User: The target is a BrnT family toxin from Chloroflexota, and the binder is a nanobody, with each chain numbered sequentially.

Target: MEYKIINHCRCGQVNVYRFWWDEQNIEHIANHGVEPYEAELVIAHARLIRKAGRGKYVAYGQTDSGRYLMVVYAPKDRSRLRVVTARDMTLNEKRQFRN

Starting design: EVQLVESGGGLVQPGGSLRLSCAASGRTSSFGYMAWYRQAPGKGRELVAGINYVGNTNYADSVKGRFTISRDNAKNTLYLQMNSLRPEDTAVYYCVARYSFRFQPSGFDSGSLNYWGQGTLVTVSS

The predicted pose of the binder on its target:
């Protein structure tokens, strides 16, 4: 079943879902200087979301401070999702995102 | 390991004030949500006030206008200013934190780890 958290609506609304955080994914994104709340905001307000295969999705967006992030996530179950990784966009990604 | 340590409890007369603090240590990243819960003898735990990383707050009706929650994100410290205290505010006050950020605060989120302090006793009596 395709994940419904991303209804592809550009209205800026995302279905309310819960996030699964464990020590592994928290530490992983911390290595890229990304806070859990930043990843959550990008997913909730993403302008561009793509399928990444193997049940994963990539959200591109900006944090509340204007930081450009790429966030990879996957469904944990019907109501929760798990952040796999998150990092700053590369220069090429920012160019594609802005155009 | 994450540890939450409450301070500022004590004995106070009705109408008095106290300021509770909660210092967090051992965290990898900033907490998205922090809250105060309390438990009076013989009763269940109840939410007193919560605050998320961007400053959105919620309060129990019984404390609105009397209590103010705040946080210092740089120090990862949570505060509760309690004014106009009443005997019914007597309870053990617990600091609670989680990494998940919510647009609107809610109770416990089963999708994330919740951390609890050991509590600080507030007694309001003559």
């Amino acid at each position: 079943m395709e994940y419904k958290i991303i209804n592809h609506c550009r209205c800026g609304q995302v279905n309310v879902y819960r996030f699964w955080w464990d020590e592994q994914n928290i530490e992983h994104i911390a290595n890229h200087g990304v806070e859990p709340y930043e990843a959550e905001l990008v997913i909730a307000h993403a302008r561009l979301i793509r399928k990444a295969g193997r049940g994963k999705y990539v959200a591109y967006g900006q944090t509340d401070s204007g930081r450009y992030l790429m966030v990879v996530y996957a469904p944990k179950d019907r109501s929760r999702l798990r952040v796999v990784t998150a990092r700053d966009m590369t220069l090429n990604e920012k160019r594609q995102f802005r155009n | 390991e994450v540890q939450l340590v409450e301070s500022g409890g004590g004995l106070v007369q009705p109408g008095g004030s106290l300021r509770l603090s909660c210092a967090a240590s051992g965290r990898t990243s900033s907490f998205g949500y922090m809250a105060w819960y309390r438990q009076a003898p013989g009763k269940g735990r109840e939410l007193v006030a919560g605050i998320n990383y961007v400053g959105n707050t919620n309060y129990a009706d019984s404390v609105k206008g009397r209590f103010t929650i705040s946080r210092d994100n740089a120090k990862n410290t949570l505060y509760l200013q309690m004014n106009s205290l009443r005997p019914e505010d007597t309870a053990v006050y617990y600091c609670v934190a989680r990494y998940s950020f919510r647009f609107q605060p809610s109770g416990f989120d089963s999708g994330s780890l919740n951390y609890w302090g050991q509590g600080t006793l507030v007694t309001v009596s003559s």

How does this design sit on the toxin?

Expert: Every structure and binding outcome discussed here is computed rather than measured. The nanobody uses all three CDR loops. In CDR1, S29 rests on target P36, and the S30 backbone hydrogen-bonds to target E35. In CDR2, Y53 lies against target Y37. In CDR3, Y99 contacts target W21, I26 and P36, while F101 meets target Y37 and L41. Binder S100 and the F101 backbone both hydrogen-bond to target E40.

Each mutant is compared with the parent sequence, meaning the best design so far.

User: What does Y99→L/S110→K do?

Expert: Y99 covers target W21, I26 and P36, while S110, also in CDR3, has no lasting contact. The pair is expected to reduce affinity, and the mutant cannot be placed reliably. Leucine may cover that hydrophobic patch less well, though the lysine could also contribute.

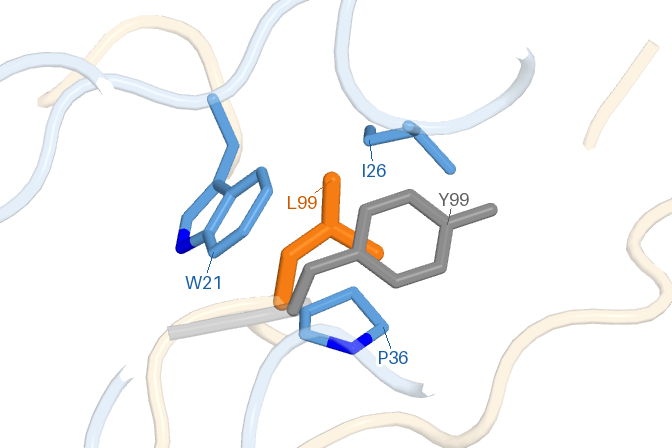
Y99→L on the parent pose, with the old side chain gray, the new one orange, and target W21, I26 and P36 blue. These views use one predicted model apiece and draw its polar contacts as dashes; the description keeps to bonds found in a majority of the models.

User: And Y53→L/G111→A?

Expert: Y53 leans on target Y37, and G111 in CDR3 grazes target W20 and R80. This mutant is a poorer predicted binder, with no dependable pose. Either losing the ring or restricting a flexible glycine position could be responsible.

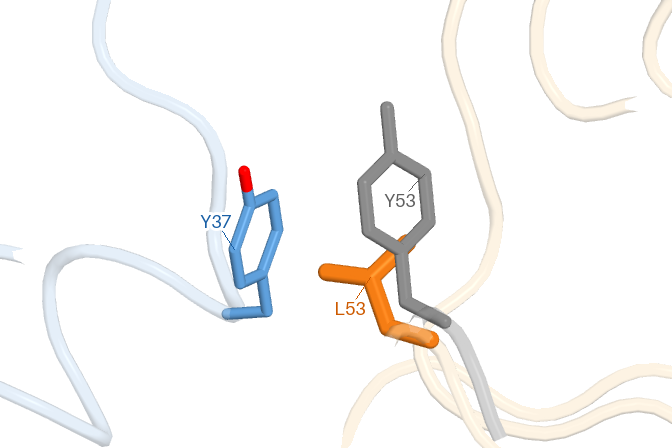
Y53→L on the parent pose, beside target Y37.

User: What about Y53→Q alone?

Expert: This replaces the same ring against target Y37, and it is expected to reduce affinity. The binding geometry is uncertain, but polar, flexible glutamine is plausibly a weak substitute for an aromatic partner.

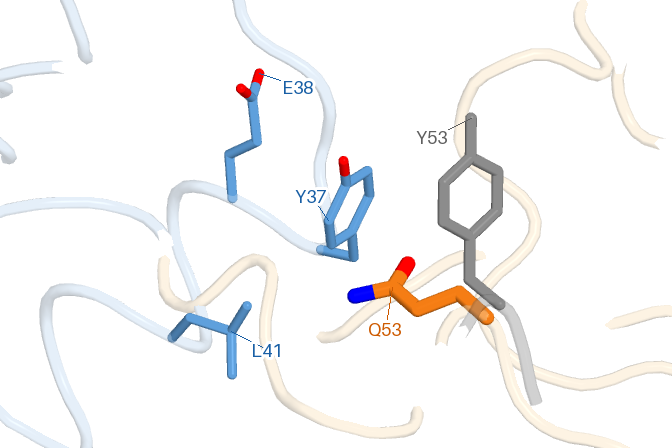
Y53→Q on the parent pose, near target Y37, E38 and L41.

User: How does Y99→M fare?

Expert: Here only the tyrosine on target W21, I26 and P36 changes. The result is a poorer predicted binder without a trustworthy pose. Methionine is hydrophobic too, so the patch seems to need something more, perhaps a broad, rigid ring.

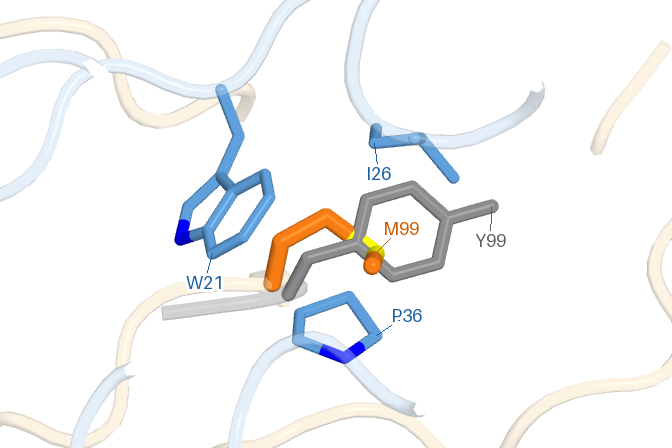
Y99→M on the parent pose, with target W21, I26 and P36.

User: What happens with S100→G?

Expert: S100 hydrogen-bonds to target E40. Glycine is expected to reduce affinity, so the starting design remains the parent sequence. No clear pose emerges, but removing the hydroxyl probably costs that bond and may loosen the loop.

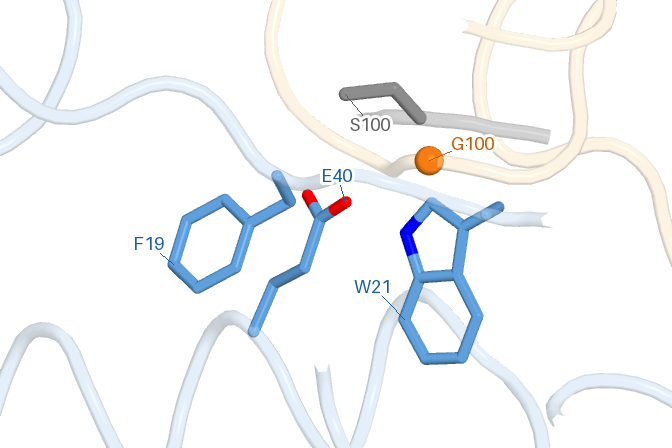
S100→G near target F19, W21 and E40.

User: And F101→L next door?

Expert: F101 touches target Y37 and L41, with its backbone bonded to target E40. Leucine is expected to enhance affinity greatly, and this mutant becomes the parent sequence. L101 keeps those contacts while the nanobody shifts: binder S30 meets target Y37, binder Q104 reaches target R18, and binder L113 forms a backbone-to-backbone hydrogen bond with target W21. The smaller side chain may let the surrounding loops settle more closely.

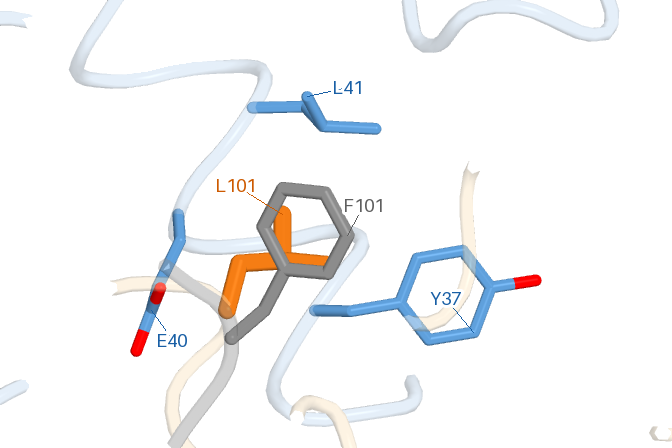
F101→L with target Y37, E40 and L41.

User: What does R102→S do?

Expert: R102, in CDR3, hydrogen-bonds to the backbone of target Y17 and lies against target F19. The mutant is a better predicted binder, and the change is carried forward. Serine keeps the hydrogen bond but gives up the F19 contact. It may help by removing bulk and positive charge near target R18.

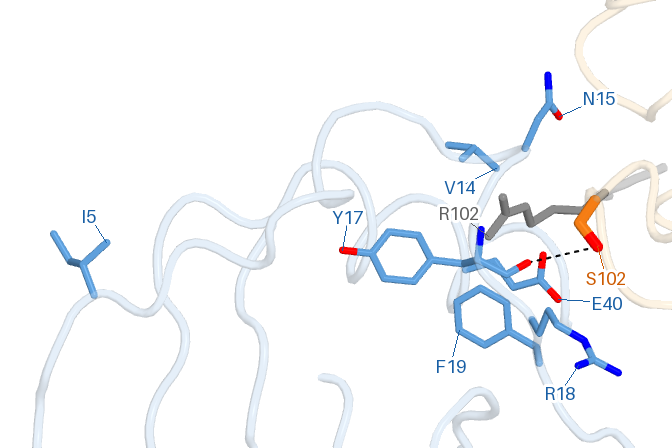
R102→S near target Y17, R18 and F19.

User: How about S100→R/S110→P?

Expert: S100 bonds to target E40, and S110 now brushes target W20. Together the changes are expected to reduce affinity sharply, leaving no credible pose. Arginine may be too large for the serine's place despite its complementary charge, or proline may distort CDR3.

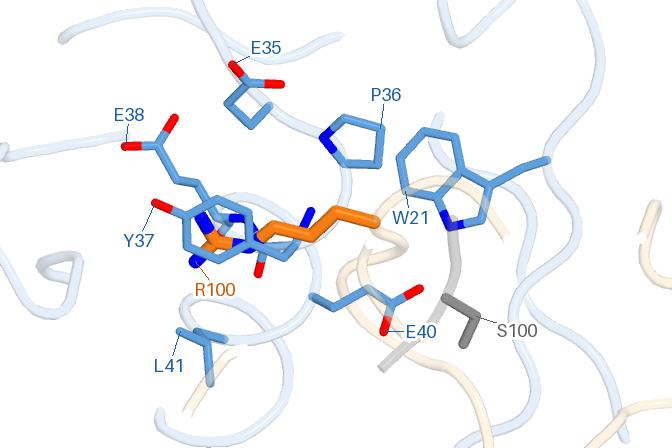
S100→R on the parent pose, near target W21, P36, Y37 and E40.

User: What comes of S29→Y/S112→D?

Expert: S29 rests on target P36, while S112 in CDR3 hydrogen-bonds to the backbone of target W21. This pair is expected to enhance affinity, and both changes enter the parent sequence. Y29 spreads across target I26, E27, A30 and E35 and hydrogen-bonds to E27, whereas D112 only skims target F19, W20 and R80. The pose shifts, adding a salt bridge from binder R27 to target E27 and a hydrogen bond from binder Y53 to target Y37. The wider CDR1 contact is a plausible reason, but the two changes are not separated.

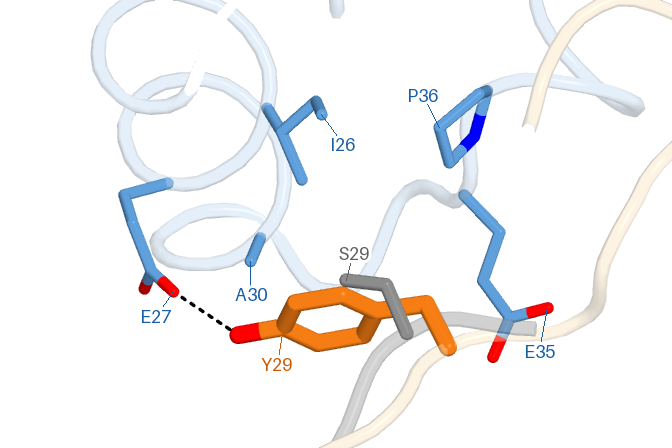
S29→Y with target I26, E27, A30, E35 and P36.

User: What does S102→R do in this background?

Expert: S102 now sits against target Y3. Restoring arginine gives a poorer predicted binder. It presses against target R18, putting like charges together, which supports the idea that repulsion disfavors arginine here.

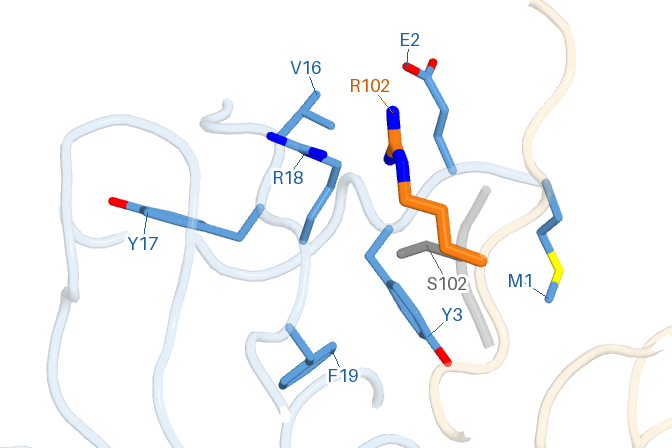
S102→R near target Y3, Y17, R18 and F19.

User: And F103→Y?

Expert: F103, in CDR3, makes only glancing contact with target E2 and Y3. Predicted affinity is about the same, so phenylalanine stays. The tyrosine still grazes target Y3. Elsewhere, binder Y115 gains a hydrogen bond to target E23, and binder L101 loses its packing against target E40. The position seems peripheral enough to tolerate a hydroxyl.

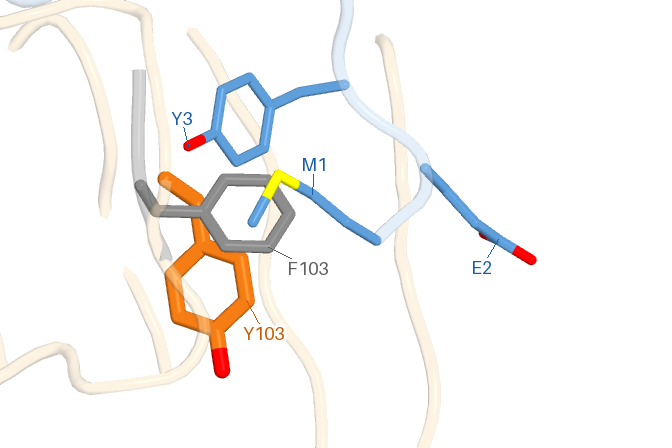
F103→Y beside target M1, E2 and Y3.

User: What about R27→E?

Expert: Binder R27, in CDR1, forms the salt bridge with target E27. Reversing its charge makes a far poorer predicted binder, with no reliable placement. An attraction probably becomes a repulsion between glutamates.

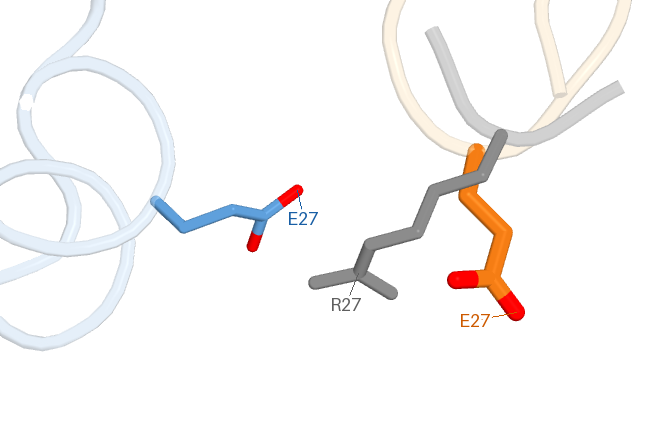
Binder R27→E on the parent pose, with target E27.

User: How does Q104→S/L113→F compare?

Expert: In CDR3, Q104 lies against target R18 and L113 against target D22. The combination is expected to reduce affinity. S104 has no stable contact, F113 touches target W21 and D22, and binder R27 loses its salt bridge. The changes may disturb how the nanobody sits, though this mutant alone cannot say which matters.

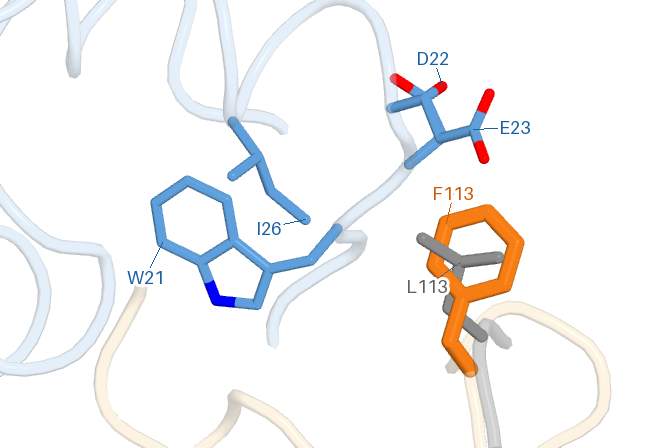
L113→F with target W21, D22, E23 and I26.

User: And Q104→S by itself?

Expert: This shortens the side chain touching target R18. Predicted affinity is essentially unchanged, and the parent sequence keeps Q104. Serine loses the contact, which therefore seems dispensable. That points to L113→F, alone or in combination, as the likely liability in the previous mutant.

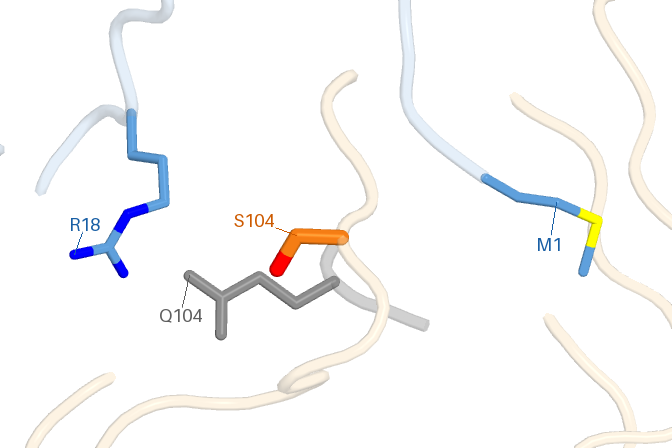
Q104→S near target M1 and R18.

User: What does S30→P do?

Expert: S30 hydrogen-bonds to target E35 through both backbone and side chain, and touches target Y37. Proline yields a poorer predicted binder. It contacts both residues without those bonds, and binder R27's salt bridge and binder Y53's hydrogen bond also disappear. Proline has neither a backbone NH nor a hydroxyl, which probably explains the loss at E35.

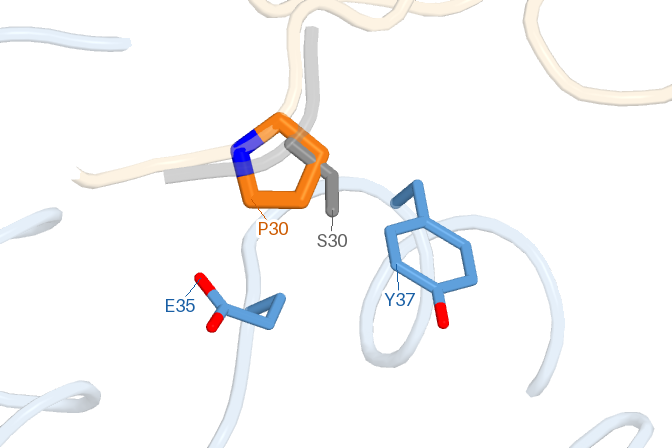
S30→P beside target E35 and Y37.

User: What happens with R27→A?

Expert: This replaces the arginine paired with target E27, and it is expected to reduce affinity greatly. Alanine makes no lasting contact, and a salt bridge between binder D109 and target R18 is also lost. Since a neutral residue fares badly too, the arginine's attraction itself appears important.

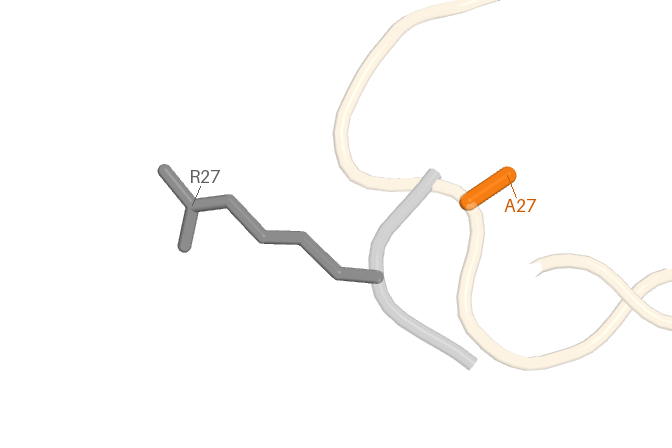
R27→A, with the parent binder laid onto the mutant's pose.

User: How about L113→Y?

Expert: L113 rests against target D22. With tyrosine, the nanobody is a poorer predicted binder. Y113 finds no steady partner, and target E27 loses both its salt bridge to binder R27 and its hydrogen bond to binder Y29. As with phenylalanine, a bulky ring here may unsettle CDR1 from a distance.

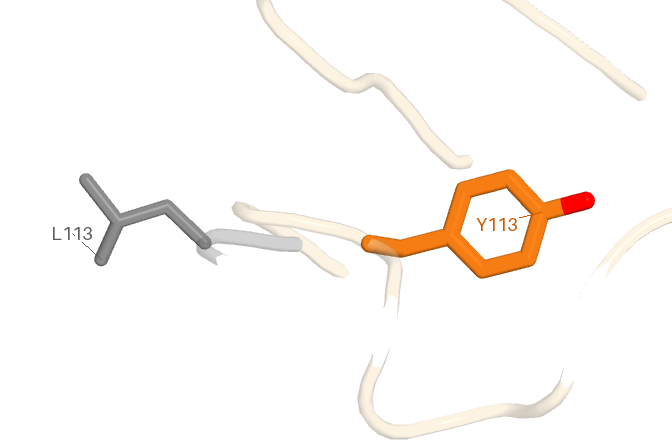
L113→Y, with the parent binder laid onto the mutant's pose.

User: And Y29→F?

Expert: Y29 covers target I26, E27, A30 and E35 and hydrogen-bonds to E27. Removing its hydroxyl is expected to reduce affinity. Phenylalanine keeps only the contacts with target I26 and A30, suggesting that the ring serves the nonpolar surface while the hydroxyl secures its acidic edge.

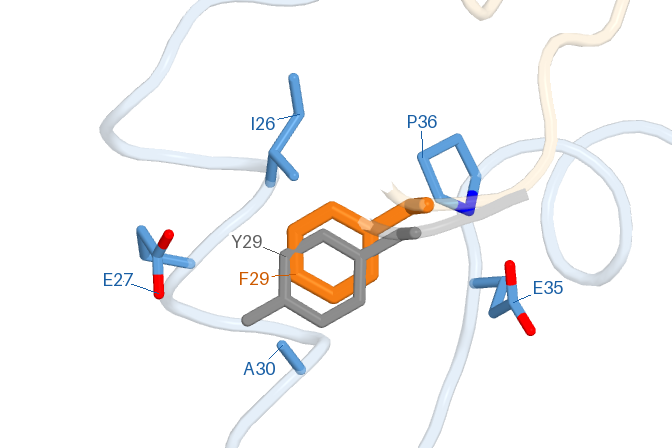
Y29→F with target I26, E27, A30, E35 and P36.

User: What about Y99→D/S100→K?

Expert: Y99 lies on target W21, I26 and P36, and S100 bonds to target E40. This mutant is a far poorer predicted binder and has no convincing pose. Aspartate would bring charge onto a hydrophobic patch, and lysine may crowd the serine's site, but their shares are unresolved.

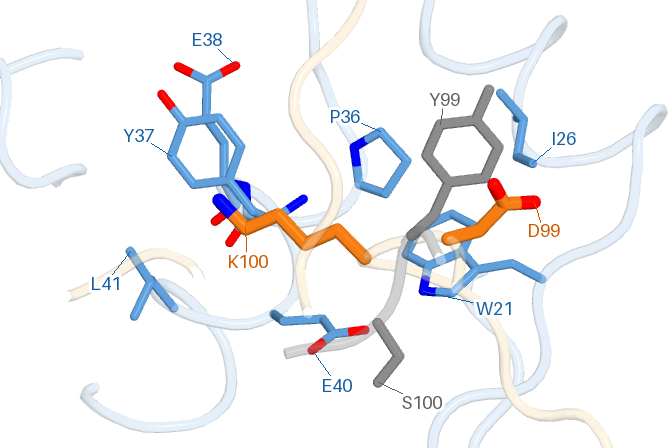
Y99→D/S100→K on the parent pose, near target W21, I26, P36 and E40.

User: Which design comes out best overall?

Expert: The best carries S29→Y/F101→L/R102→S/S112→D. It is a far better predicted binder than the start, although its modelled interface is only moderately certain.

Final design: EVQLVESGGGLVQPGGSLRLSCAASGRTYSFGYMAWYRQAPGKGRELVAGINYVGNTNYADSVKGRFTISRDNAKNTLYLQMNSLRPEDTAVYYCVARYSLSFQPSGFDSGDLNYWGQGTLVTVSS

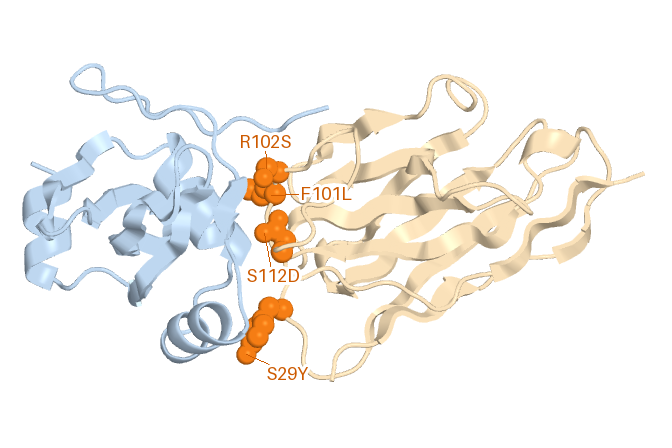
The final complex, with the target pale blue, the binder pale orange, and side chains that differ from the start as orange spheres.

User: What does this target want from a binder?

Expert: The predictions favor well-fitted hydrophobic side chains alongside partners for the target's glutamates. In CDR1, that means arginine at 27 to pair with target E27, tyrosine at 29 to cover target I26 and A30 while bonding to E27, and serine at 30 to bond to target E35. In CDR2, they favor tyrosine at 53 against target Y37.

In CDR3, they favor tyrosine at 99 over target W21, I26 and P36, serine at 100 for target E40, and leucine at 101 against target Y37 and L41. Small, neutral serine suits 102, and leucine suits 113. Binder positions 103 and 104 tolerate the changes tried, while the separate value of D112 is unknown.

On the binder, the predictions argue against losing the positive charge at 27, the hydroxyl at 29 or 100, or the ring at 53 or 99. They also disfavor proline at 30, arginine at 102, and possibly long, positive side chains at 100. Aromatic bulk needs the appropriate site: it is favored at 29, 53 and 99, while the smaller leucine is preferred at 101 and 113.